# Substitutions in a minibinder against a clostridial acetyltransferase

A loop tryptophan, accompanied by a phenylalanine and a methionine, marks the binding site considered here on ribosomal protein S18-alanine N-acetyltransferase from Clostridia. The binder is a 67-residue miniprotein. All structures and binding outcomes are computed predictions, with no experimental support.

Target sequence: MKKDDSMTEREERRDTDHYIAQDGSFWGVREAVPADLNDLVTLDDITKPVPWGRDAIAGFIGCVPGVFVLYPSNRAGMTLGGPVGFVIARWLGDECEIMSIGVHPQYRRRGLGRMLMETVRRTTLAHGKTSWILEVREYNTPALSLYKSIGFLEVGKRRDYYIDTGEAAILMRGDTTNGDPQ

Starting binder: MNVDVEDVARELGLTPEEEEKVRELLRYIDEHPERLPFNGFVPLAAKMLGTDHPRAAALMAAVVRRL

Each variant is made from, and compared with, the template, meaning the best design so far.

## The start of helix 3 and the end of helix 4

N39R replaces a helix 3 asparagine that hydrogen-bonds to the backbone of target M99. Set against the template, the variant is a weaker predicted binder. It cannot be placed reliably on the target, perhaps because arginine is too long to reproduce that bond.

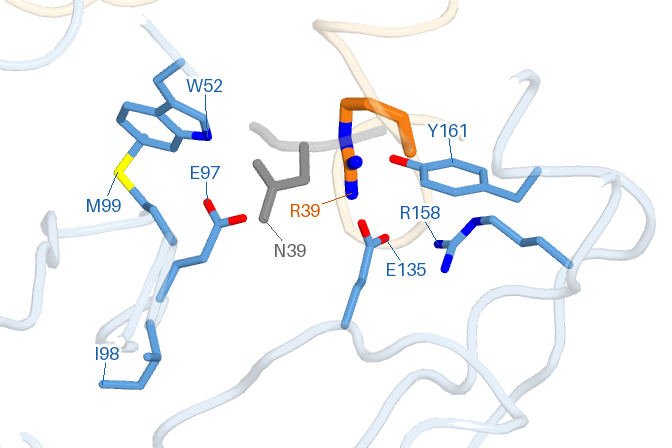
N39R overlaid on the template's pose near target W52, E97 and M99, with the old side chain gray, the new one orange and target residues blue. Each close-up shows one of several predicted models, with close polar atoms joined by dashes; some don't hold up in repeat predictions, and the text doesn't count them.

V64H alters a helix 4 valine that rests against target F60 and R90. The modelled grip is looser than before, and the binding geometry is uncertain. A polar ring may suit this patch less well than a compact hydrophobic group.

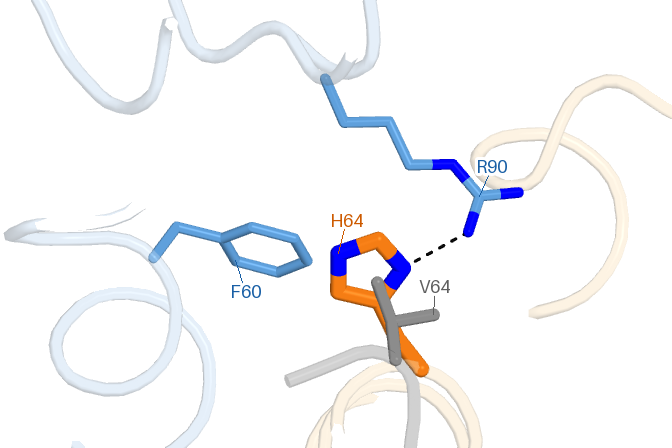
V64H beside target F60 and R90.

F38E changes a helix 3 phenylalanine that lies against target W52 and M99 while its backbone hydrogen-bonds to target E97. The predicted outcome is a decline in binding, with no dependable placement. Putting a charge among nonpolar side chains is probably costly.

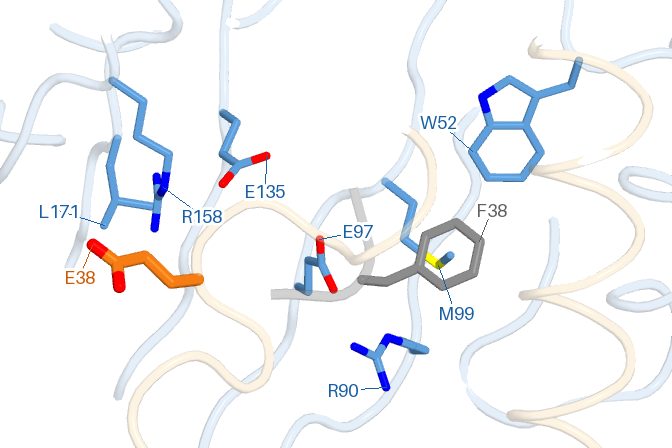
F38E overlaid on the template's pose, with target W52, E97 and M99.

F38W presents a larger aromatic ring to the same target residues, W52 and M99. It is expected to leave the binder attached less tightly. The complex is poorly defined, and the indole may exceed the available space.

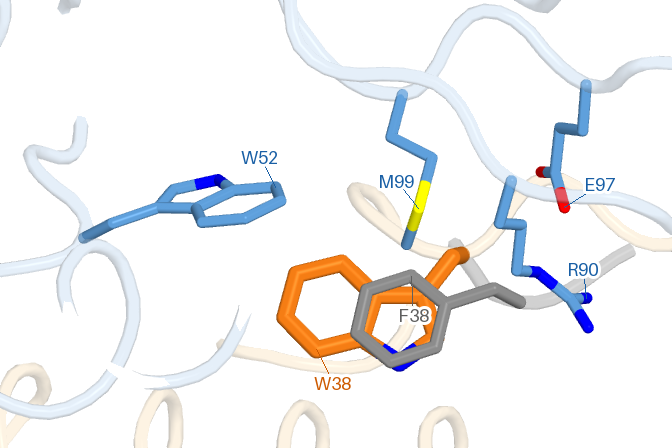
F38W among target W52, R90, E97 and M99.

## The loop before helix 3 and the helical contact faces

L36M changes a loop leucine that only grazes target R158. With it, the binder is predicted to bind about equally well, and the substitution is not kept. The M36 backbone hydrogen-bonds to target R90, an interaction that need not depend on methionine.

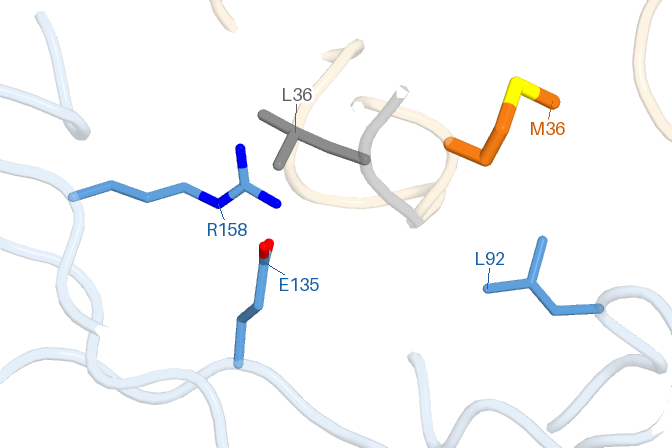
L36M near target L92, E135 and R158.

A58L enlarges a helix 4 alanine in faint contact with target D55 and A56. Relative to the template, this variant is a weaker binder in the model. No reliable arrangement emerges; leucine may crowd the facing target helix.

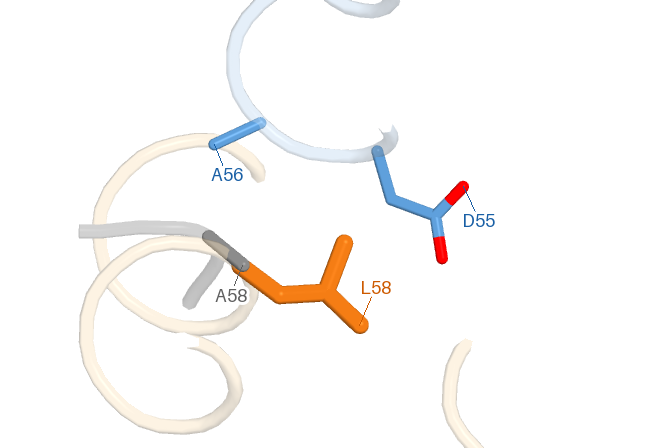
A58L opposite target D55 and A56.

A61G removes the methyl group through which helix 4 meets target A56 and F60. The computed grip is looser, and the binder's position is unresolved. Lost packing and glycine's low helix propensity could both contribute.

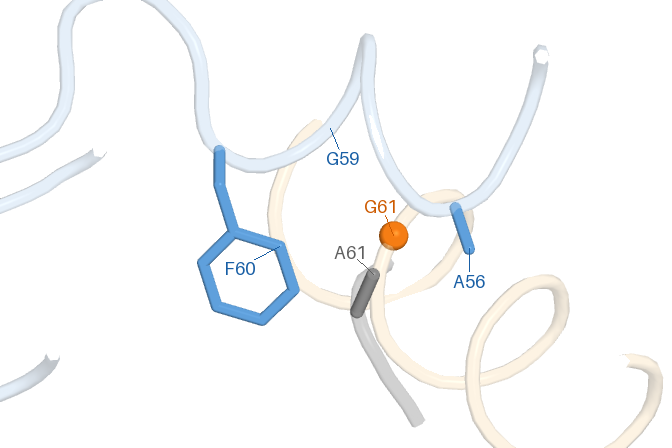
A61G with target A56, G59 and F60.

L36T/A58I introduces β-branched residues where the loop brushes target R158 and helix 4 brushes target D55 and A56. The outcome is a decline in predicted binding, without a trustworthy structure. Crowding at binder position 58 would agree with A58L, but neither substitution is isolated.

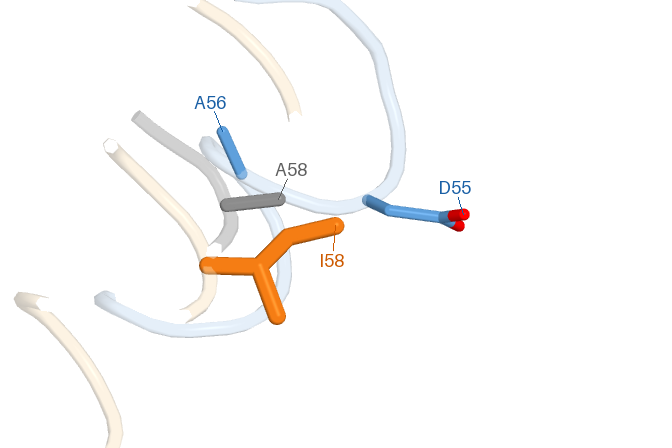
A58I beside target D55 and A56.

F38W/G40W replaces both the ring against target W52 and M99 and a helix 3 glycine whose backbone hydrogen-bonds to target E135 and Y161. The pair is predicted to leave the binder holding less tightly, in no well-defined orientation. Excess bulk is plausible, although F38W is unfavorable alone and the share due to G40W is unknown.

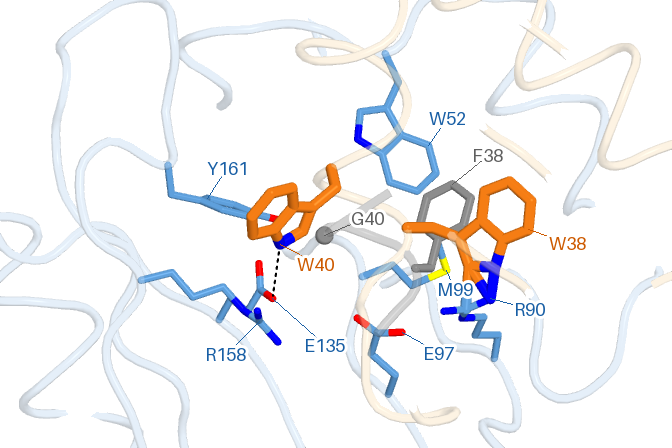
F38W/G40W with target W52, M99, E135 and Y161.

L36E/R65K changes the loop leucine bordering target R158 and a helix 4 arginine that lies against target G59. With both substitutions, the binder is expected to bind worse. Its contacts are too uncertain to explain the result, and the starting design remains the template.

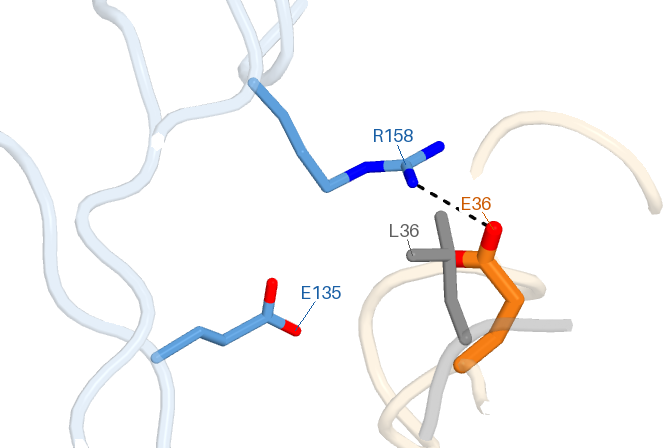
L36E near target E135 and R158.

## The target's tyrosine loop and strands

P43R replaces a helix 3 proline that scarcely reaches target Y161. Set against the template, the variant is a far stronger predicted binder and becomes the new template. R43 hydrogen-bonds to the backbone of target Y161 and lies along target Y161 and Y162. Elsewhere, binder F38 gains contact with target F60, and binder H53 hydrogen-bonds to the backbone of target P51. Arginine's reach probably anchors helix 3 to the tyrosine loop, and removing proline may also favor the helix.

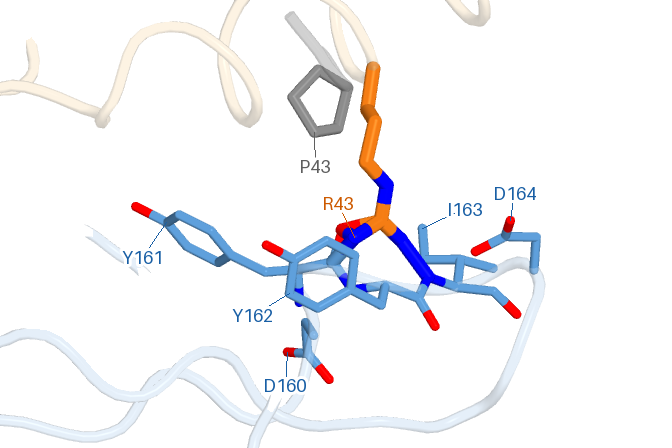
P43R alongside target Y161, Y162 and I163.

P37F/L67Q changes a loop proline, now against target E135 and L171, and the terminal leucine, which has no persistent target contact. The modelled grip is tighter than before, and both substitutions are carried forward. F37 spreads across target E97, I133, L134, E135 and L171, Q67 grazes target R90, and the backbone of binder E34 gains a hydrogen bond to target R158. Broader coverage of the strands is a plausible cause, though the two substitutions are not tested separately.

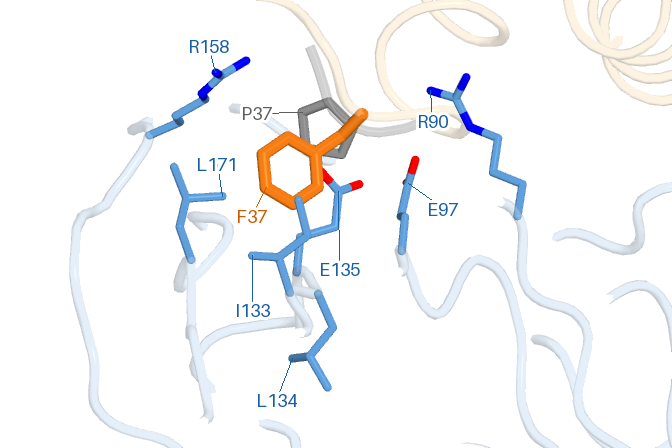
P37F with target E97, I133, L134, E135 and L171.

## Around target W52, F60 and R90

E34A/F38E alters the loop glutamate whose backbone bonds to target R158, together with the ring that contacts target W52, F60 and M99. The predicted outcome is a steep decline in binding. No credible placement remains. Exchanging the ring for a charge probably contributes, as with F38E alone, while the effect of E34A is unknown.

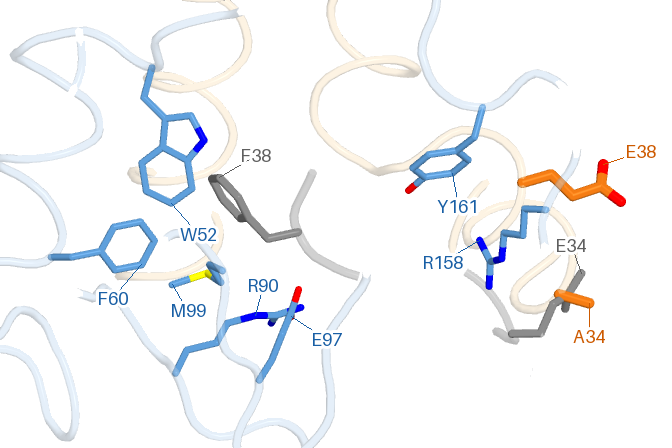
E34A/F38E overlaid on the template's pose, with target W52, F60, M99 and R158.

P54K replaces a helix 4 proline in light contact with target P51 and W52. It is expected to leave binding about as tight, and is not adopted. K54 settles against target W52 and G53, but binder H53 loses its bond to the backbone of target P51, so gain and loss may cancel.

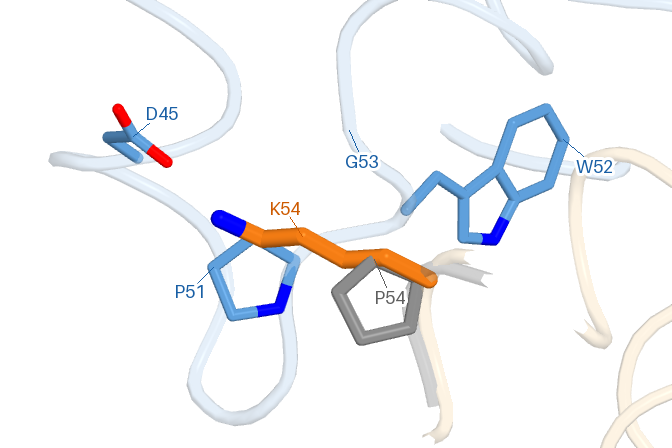
P54K near target P51, W52 and G53.

F38Y adds a hydroxyl to the ring lying among target W52, F60 and M99. With this substitution, the binder is predicted to bind far worse. Y38 keeps its contacts with target W52, M99 and E97 but loses F60. Binder F37 leaves target L134, and binder H53 trades its bond to target P51 for contact with target I163. Accommodating the hydroxyl may shift the whole interface.

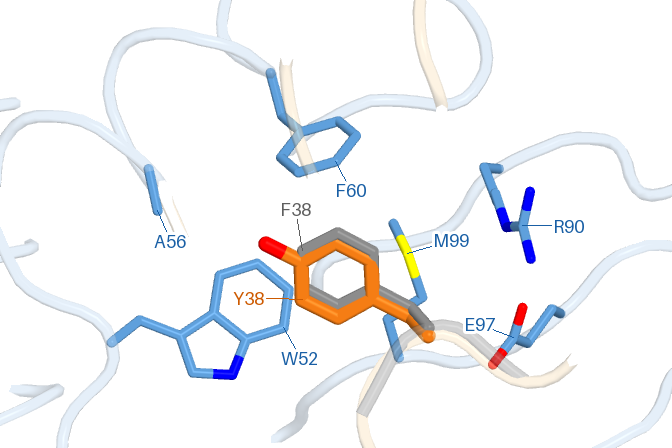
F38Y among target W52, A56, F60 and M99.

F38L puts an aliphatic side chain in place of that same ring. Compared with the template, the variant is a far weaker predicted binder. L38 retains target E97 and M99 but loses W52 and F60. Hydrogen bonds from binder N39 to target W52 and from binder H53 to target P51 disappear, as does the contact of binder F37 with target L134. Binder N39 and A61 newly touch target Y161 and G59, respectively. Hydrophobicity alone seems insufficient without phenylalanine's shape.

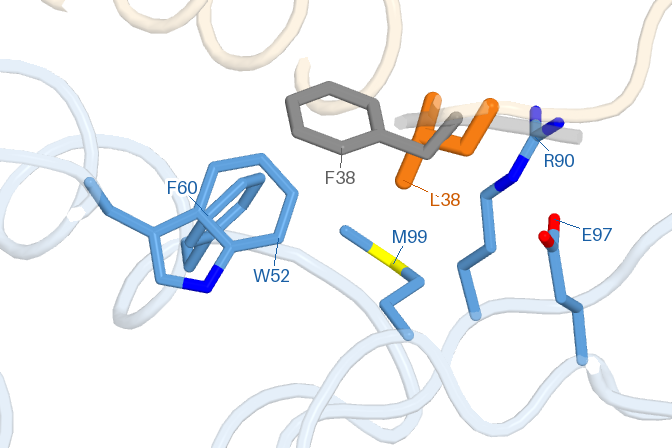
F38L with target W52, F60, E97 and M99.

F41L changes a helix 3 phenylalanine that only skims target R90. The computed grip is tighter than before, and this variant becomes the template. L41 touches the same arginine just as lightly, so the contacts do not explain the gain.

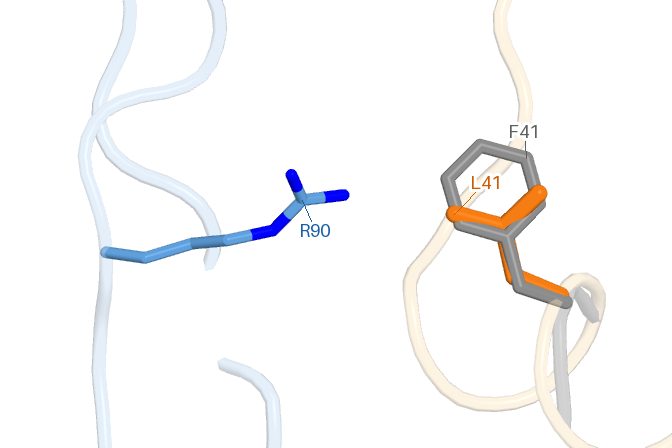
F41L beside target R90.

F38Y/V64I modifies the ring against target W52, F60 and M99 and the valine against target F60 and R90. The outcome is a decline in predicted binding, and the template is retained. Y38 preserves the phenylalanine's contacts here, whereas I64 keeps target R90 but loses F60. A poorer fit around target F60 may be involved, but either substitution could be responsible.

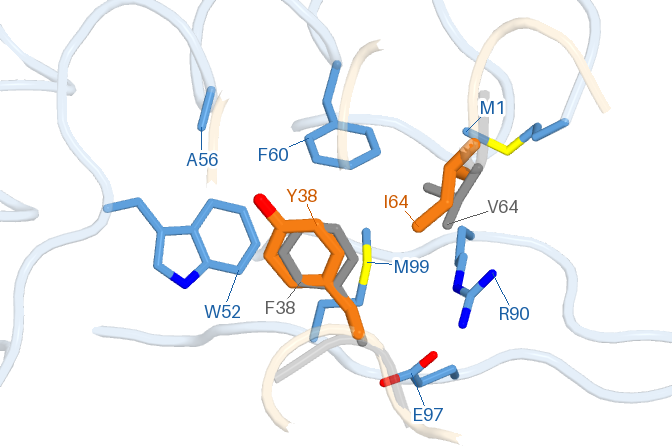
F38Y/V64I with target W52, F60, R90 and M99.

## The interface as a whole

The best design carries P37F/F41L/P43R/L67Q. Its interface is modelled with confidence, and its predicted binding is far better than that of the starting design.

Final binder: MNVDVEDVARELGLTPEEEEKVRELLRYIDEHPERLFFNGLVRLAAKMLGTDHPRAAALMAAVVRRQ

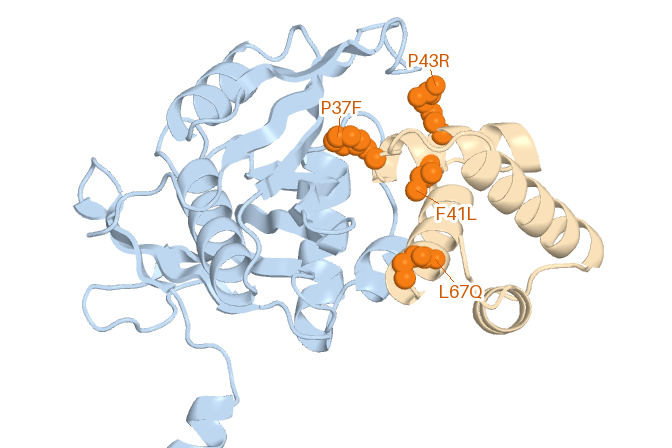
The final complex, with the target pale blue, the binder pale orange and side chains that differ from the start as orange spheres.

The predictions favor phenylalanine at binder position 38, seated among target W52, F60 and M99. Next to it, they favor asparagine at 39, hydrogen-bonded to target W52 and the M99 backbone, and arginine at 43, reaching target Y161. The preferred design also keeps glycine at 40 and covers the target strands with phenylalanine at 37, whose benefit is seen only together with L67Q. Leucine is preferred to phenylalanine at 41 for reasons that remain unclear.

Along helix 4, the predictions favor compact nonpolar side chains facing target D55, A56 and F60: alanine at binder positions 58 and 61, and valine at 64. Methionine at 36 and lysine at 54 are tolerated without benefit. The models argue against glutamate, leucine, tyrosine or tryptophan at 38, arginine at 39, added bulk at 58, glycine at 61 and histidine at 64.